Recognition of a class F sortase by a minibinder

A tyrosine, set on a loop between a short helix and an arginine-rich stretch of chain, marked the site on this target, a class F sortase from Nocardioides. The sequence shown may be only one domain of the protein.

Target: MITNARVLALGRDRYGTPRTPPLTARGRWQFAWDRASGIRPGERYGVVRLNAHTYPWSGAYGTALGNRLLRRLHTGDRIVVAGPQGQRLCYRVVKRVRVRPGGWLHGYYSNSGPSRLAILVCSGRRRGPGDWSHRTIWFAKPVVRS

Starting binder, 77 residues: MDDDDISKVRVVSVNHFERRSGQLVKEIMIQLGDDIVSVYLDEKNKVLWVLRNGEPAKLTKVVKKVLRQQGVKNVNQ

The two are predicted to dock like this:
């Protein structure tokens, strides 16, 4: 269940990669949303792409947002996205994939096709700052809210 | 907690990893209020590099004090 995490509307770096949350203590609880795509939550098409940080599991930061997602977010789980105007958008996780860095991030960067939410975090073995062996991506589709 | 600088300065992770070169690196992550300072040390506790909020940084007096408390004695250059 993903609730109450702040979503930062951020751009992309000079290489075209979506920016991540600030690497501050507060940033470990935040999502970054790829605003540069133009795909907003609630759009009828394309992927709303989010990312969050993963920190070393054995330290005090092993409860950061990325770490919690890896531990708790499963296929079938619901995600509620609340907007600043009181919007509530509900999604259900339909797929979890694990890929190597530089590998094909199927669907994550799509700006077309059915409306979806995607969340990306680093995962696997850590070899240094920003150097994780894998990325984990959850894809979620909108569900009718009642 | 903003009213106690010592309570706001804490080691949040001591971690080890191996660079692709084979070099073993100790990572000490320190929270300073909202900032995260990460210090990277070789096996002899020599500082290799420092990041503050993910950007290259220099050691500060507060960080050096924390490193001495962690047994890193050569930070007082």
């Amino acid at each position: 269940m993903i609730t109450n995490a702040r979503v930062l509307a951020l751009g992309r770096d000079r290489y075209g990669t979506p920016r991540t949350p600030p690497l501050t203590a507060r940033g470990r609880w935040q999502f970054a949303w790829d605003r540069a795509s133009g795909i907003r939550p609630g759009e009828r098409y394309g992927v709303v792409r989010l990312n969050a940080h993963t920190y070393p599991w054995s330290g005090a930061y092993g409860t950061a947002l990325g770490n919690r997602l890896l531990r708790r977010l499963h296929t079938g789980d619901r995600i509620v996205v609340a907007g600043p105007q009181g919007q509530r958008l509900c999604y259900r996780v339909v797929k979890r994939v694990r890929v190597r860095p530089g590998g094909w991030l199927h669907g994550y960067y799509s700006n077309s096709g059915p409306s979806r939410l995607a969340i990306l975090v680093c995962s696997g073995r850590r070899r240094g700052p920003g150097d994780w062996s894998h990325r984990t991506i959850w894809f979620a589709k909108p569900v009718v809210r009642s | 907690m903003d009213d106690d600088d010592i309570s706001k300065v804490r080691v949040v992770s001591v971690n080890h990893f191996e660079r692709r070169s084979g070099q073993l690196v100790k990572e000490i992550m320190i929270q300073l209020g909202d900032d995260i300072v990460s210090v990277y040390l070789d096996e002899k506790n020599k500082v290799l590099w420092v990041l503050r909020n993910g950007e290259p940084a220099k050691l500060t007096k507060v960080v050096k004090k924390v490193l001495r408390q962690q047994g890193v004695k050569n930070v007082n250059q």

All structures and binding effects described here were predicted by a model, and none was measured in an experiment. Each step made substitutions in the baseline, the best binder up to that point, and was compared with it.

1. V12K+E27N altered the binder's first and second strands. V12 had packed against target A60 and Y61 and shared a backbone hydrogen bond with A60, while E27 had formed a salt bridge with target R126. Predicted binding was far weaker, and no reliable pose emerged. Either a charge on a nonpolar patch or the loss of the ion pair could have been responsible.

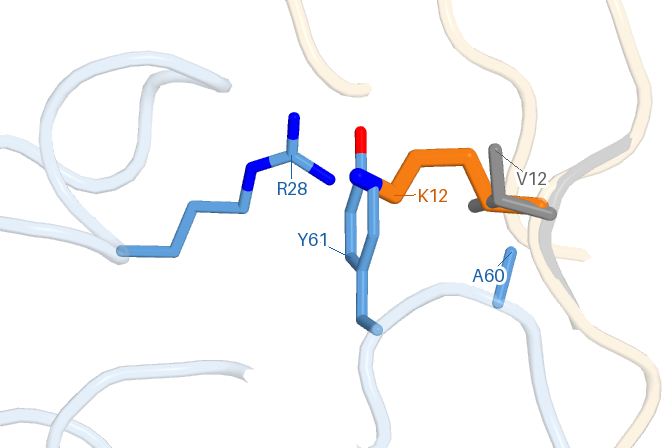
V12K near target R28, A60 and Y61, with the variant laid onto the earlier pose, the old side chain in gray, the new in orange and target residues in blue. Here and below, any dashes link polar atoms that lie close in one sampled model; a bond that most other predictions lack is treated as absent in the text.

2. D34I replaced a loop aspartate that hydrogen-bonded to the backbone of target A25 and R26. The substitution left predicted binding much weaker, with the binder's placement uncertain. Isoleucine cannot accept side-chain hydrogen bonds, and its branched shape may also have suited the loop poorly.

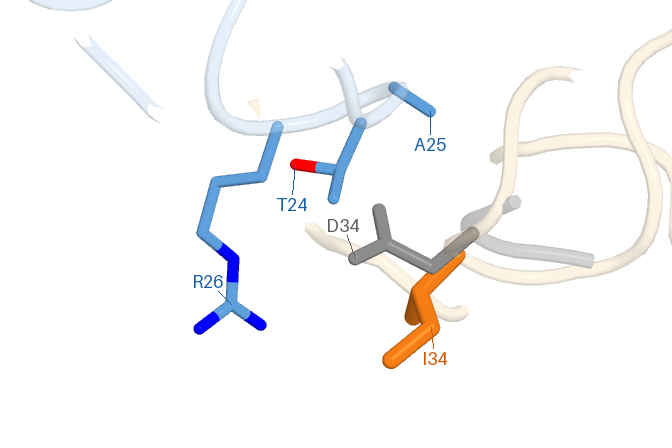
D34I beside target T24, A25 and R26.

3. N53Y changed a loop residue that rested on target L23 and T24. Predicted binding weakened sharply, and the complex could not be modelled with confidence. The aromatic ring was perhaps too large for this edge of the site.

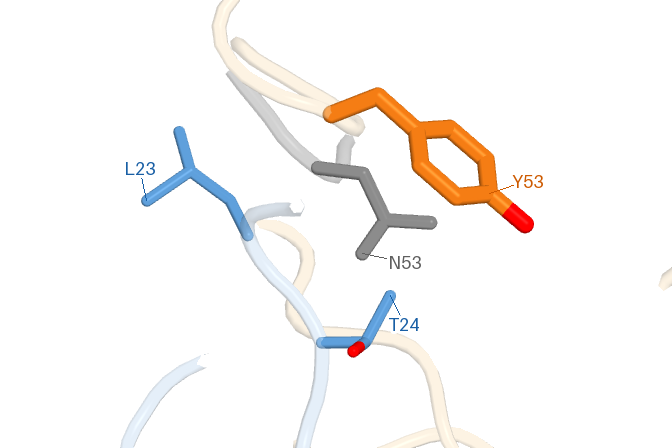
N53Y beside target L23 and T24.

4. Q31E affected a second-strand glutamine that lay against target A25 and hydrogen-bonded to target Y61. Predicted binding was stronger, and the variant became the baseline. E31 kept the same contacts, so the benefit probably came from adding a negative charge near target R28 with almost no change of shape.

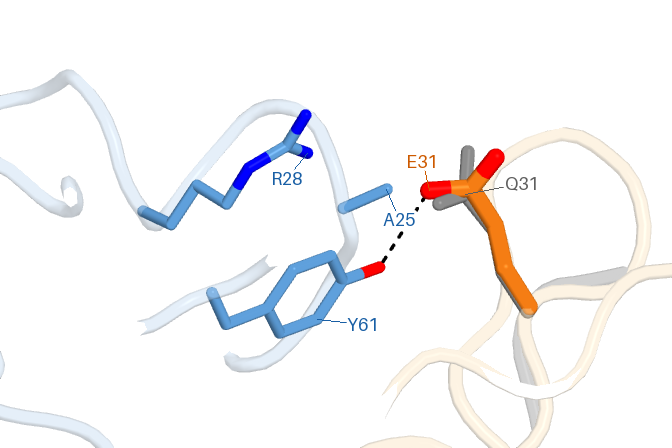
Q31E among target A25, R28 and Y61.

5. V12D+D34F exchanged the valine on target A60 and Y61 and the aspartate at target A25 and R26. The result was far weaker predicted binding, without a dependable pose. A carboxylate on a nonpolar patch and a ring in place of a hydrogen-bond acceptor were both plausible causes.

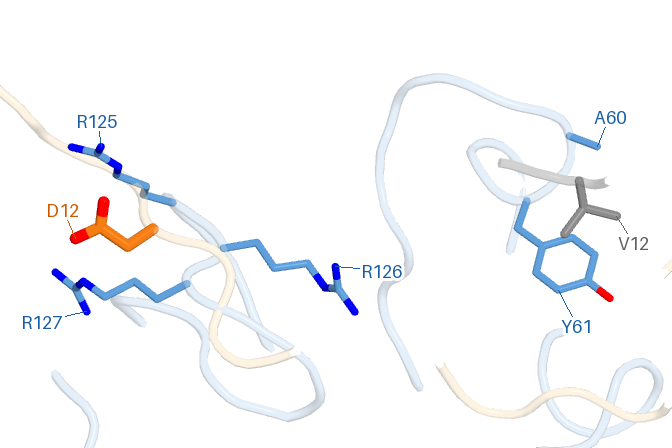
V12D, laid onto the earlier pose, with target A60, Y61 and R125 to R127.

6. V12N+N53A replaced the same valine, along with the asparagine touching target L23 and T24. Predicted binding was much weaker, and the model found no convincing arrangement. A polar amide may have been a poor partner for target A60 and Y61, but the effect of the alanine could not be separated.

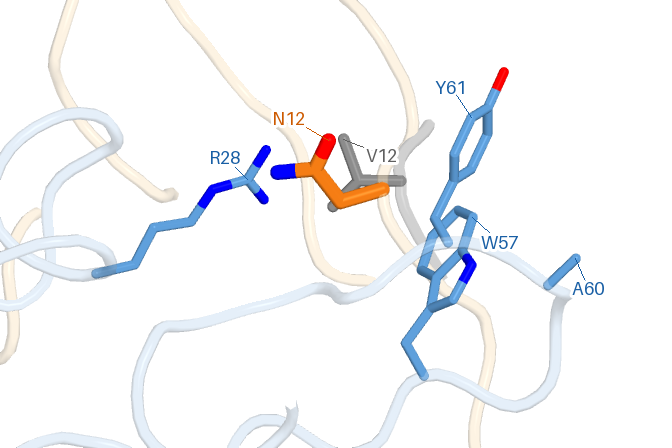
V12N near target R28, W57, A60 and Y61.

7. I36L reshaped a third-strand side chain that contacted target T24, A25 and Y61. Predicted binding was essentially unchanged, and the baseline stood. L36 reached T24 and Y61 but not A25, and binder N53 lost touch with target L23. A hydrophobic residue of equal size apparently served about as well.

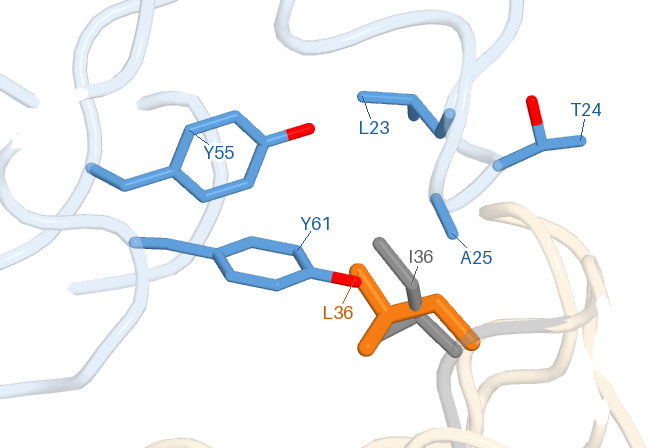
I36L with target L23, T24, A25, Y55 and Y61.

8. N15M+D34Q changed a first-strand asparagine lying on target P56 and the aspartate bonded to target A25 and R26. The pair gave far weaker predicted binding and no trustworthy pose. Given step 2, the loss of D34 was the likelier cause, although the methionine was never tested alone.

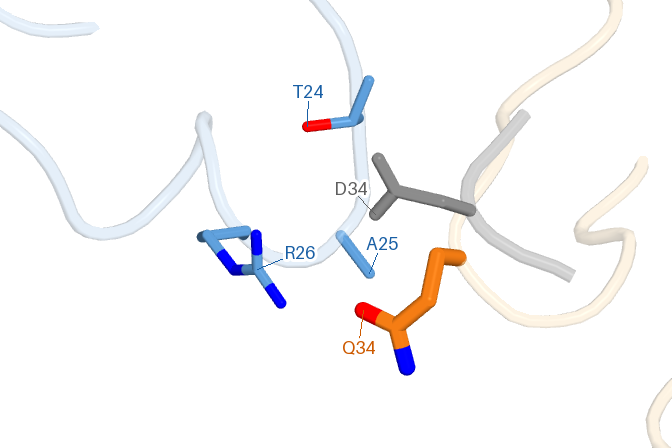
D34Q beside target T24, A25 and R26.

9. L51Q replaced a fourth-strand leucine that leaned on target P129. Predicted binding stayed about level, and leucine was retained. Q51 only grazed the proline, which suggested that close packing there was not essential.

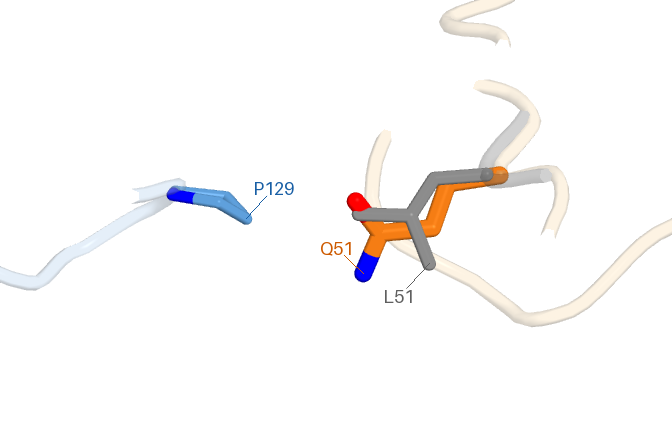
L51Q next to target P129.

10. F17A+D34Y exchanged a first-strand ring lying over target R127 and G128, together with the aspartate at target A25 and R26. Predicted binding became much weaker, and the pose was unresolved. Alanine offered less surface for packing, but step 2 suggested that losing D34 could have been enough.

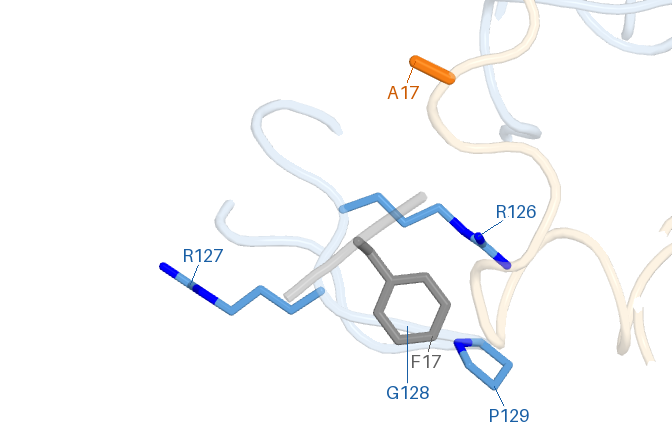
F17A, laid onto the earlier pose, with target R126, R127, G128 and P129.

11. N15H changed the asparagine that met target P56. This made predicted binding stronger and was carried forward. H15 still touched P56, but also packed against target R126 and hydrogen-bonded to its backbone. The imidazole seemed to supply both a flat surface and a well-placed polar group.

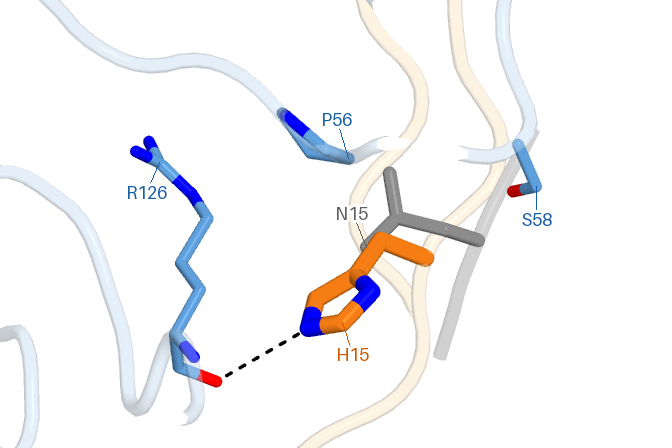
N15H with target P56, S58 and R126.

12. H15Y+N53G replaced that histidine, which engaged target P56 and R126, and the asparagine on target L23 and T24. There was no appreciable change in predicted binding, so neither was adopted. Y15 kept the packing without the hydrogen bond, G53 merely brushed L23, and binder I36 gained contact with L23. Unless opposing effects cancelled, position 15 accepted another ring and position 53 needed little side chain.

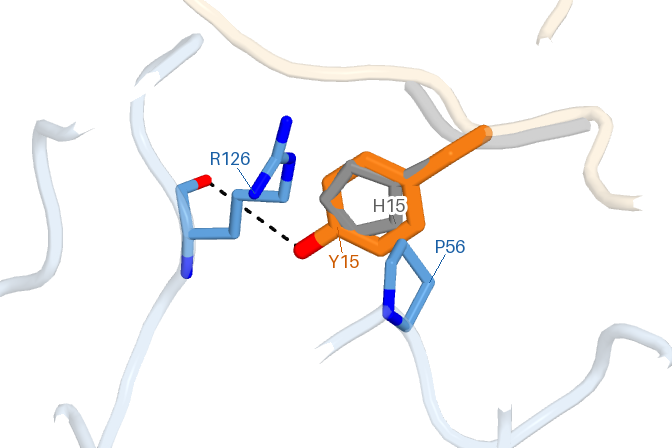
H15Y beside target P56 and R126.

13. R10L removed a first-strand arginine that sat near a like charge, target R28. Predicted binding was far weaker. L10 made no lasting contact, and binder V12 lost its hold on target A60 and Y61, including the backbone hydrogen bond. Binder H15 gained a hydrogen bond to target S58, and binder I36 met R28. Any relief of repulsion was apparently outweighed by a shift of the first strand.

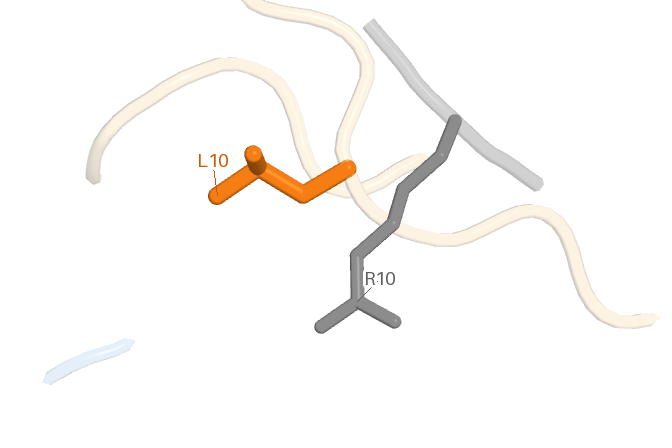
R10L, with the old binder laid onto the new pose and no target residue close enough to draw.

14. M1G+V9A shortened two loop residues, neither in steady contact with the target. Stronger predicted binding followed, and both entered the baseline. G1 and A9 made no steady contact either, so the contacts did not explain the gain, and neither substitution could be credited alone.

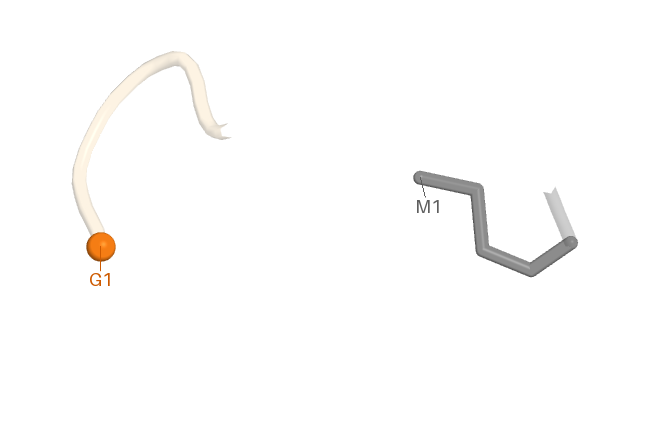
M1G, with the old binder laid onto the new pose and no target residue within drawing range.

15. F17I replaced the ring covering target R127 and G128. Predicted binding was weaker. I17 reached only R127, binder H15 lost its hydrogen bond to target R126, and binder W49 parted from target P129. The flat ring probably seated this whole loop better than a branched chain could.

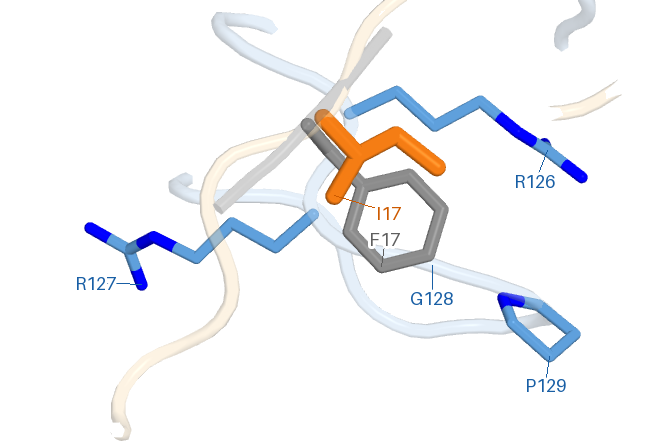
F17I along target R126, R127, G128 and P129.

16. M29Q+I36L changed a second-strand methionine on target Y55 and the isoleucine then spanning target T24, A25, Y55 and Y61. Together they weakened predicted binding. Q29 only skimmed target Y55, P56 and R126, L36 kept just the tyrosines, and binder N53 lost target L23. Because I36L had been neutral in an earlier baseline, suspicion fell mainly on the polar glutamine.

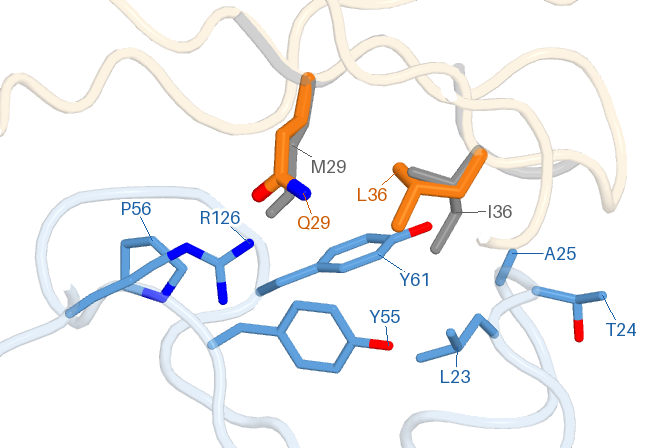
M29Q+I36L with target L23, T24, A25, Y55, P56, Y61 and R126.

17. L51S returned to the leucine on target P129. Predicted binding came out weaker. S51 had no persistent contact, and binder H15 lost its hydrogen bond to target R126, although binder M29 gained contact with target Y61. Since glutamine had been tolerated, side-chain length seemed to matter more than hydrophobicity.

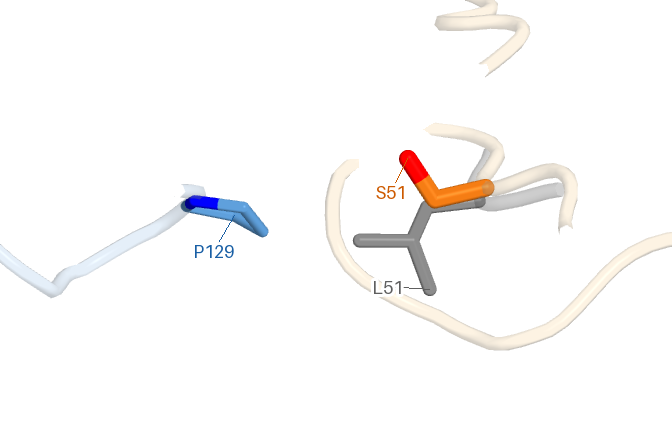
L51S next to target P129.

18. I36G removed the side chain packed against target T24, A25, Y55 and Y61. A large weakening of predicted binding resulted, with no reliable pose. Glycine presumably left a gap that isoleucine or leucine could fill, and may also have loosened the strand.

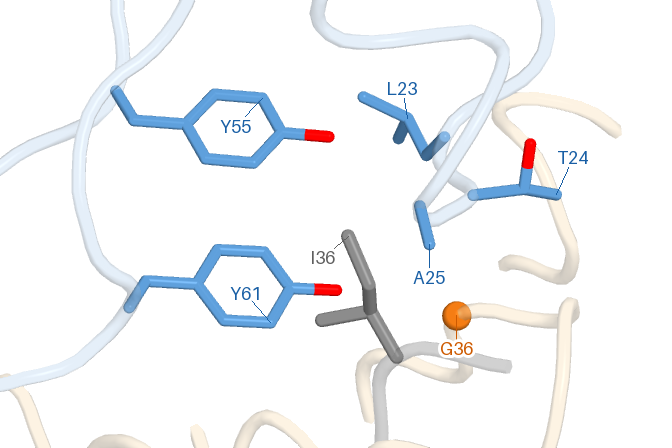
I36G with target L23, T24, A25, Y55 and Y61.

19. R10K+V72I replaced the arginine near target R28 and a loop valine with no steady target contact. Predicted binding remained much the same, and the baseline was kept. Neither new residue made a lasting contact. Set beside step 13, this suggested that position 10 preferred a long, basic side chain, for reasons its direct contacts did not reveal.

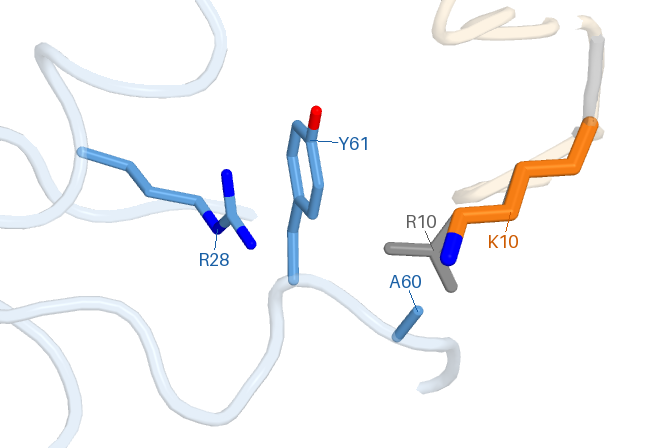
R10K near target R28, A60 and Y61.

The best design was the baseline from step 14, carrying M1G+V9A+N15H+Q31E. Its predicted binding was far stronger than that of the starting binder, and its interface was modelled with confidence, including a salt bridge between binder E31 and target R28.

Final binder: GDDDDISKARVVSVHHFERRSGQLVKEIMIELGDDIVSVYLDEKNKVLWVLRNGEPAKLTKVVKKVLRQQGVKNVNQ

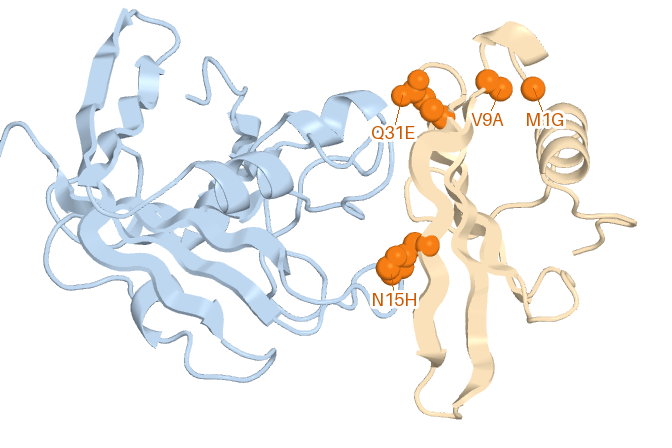
The final complex, with the target in pale blue, the binder in pale orange and the side chains that differ from the start as orange spheres.

Around target Y55 and Y61, the predictions favored a hydrophobic surface on the binder: isoleucine or leucine at 36 and, on the evidence of paired substitutions only, methionine at 29 and valine at 12, whose backbone bonded to target A60. At the helix bearing target A25, R26 and R28, they favored the acidic binder residues E31 and D34. Along target R126 to P129, they favored histidine or perhaps tyrosine at binder position 15, phenylalanine at 17, and leucine or glutamine at 51. Binder E27 paired with target R126, and binder Y40 and W49 rested on target P129, but their individual contributions went untested.

The changes to avoid, according to the predictions, were replacing binder D34, putting a bulky ring at 53, shrinking 36 or 51, trading the ring at 17 for a branched chain, and probably making 12 or 29 polar. Position 10 fared better as arginine or lysine than as leucine, despite the positive charge nearby on the target.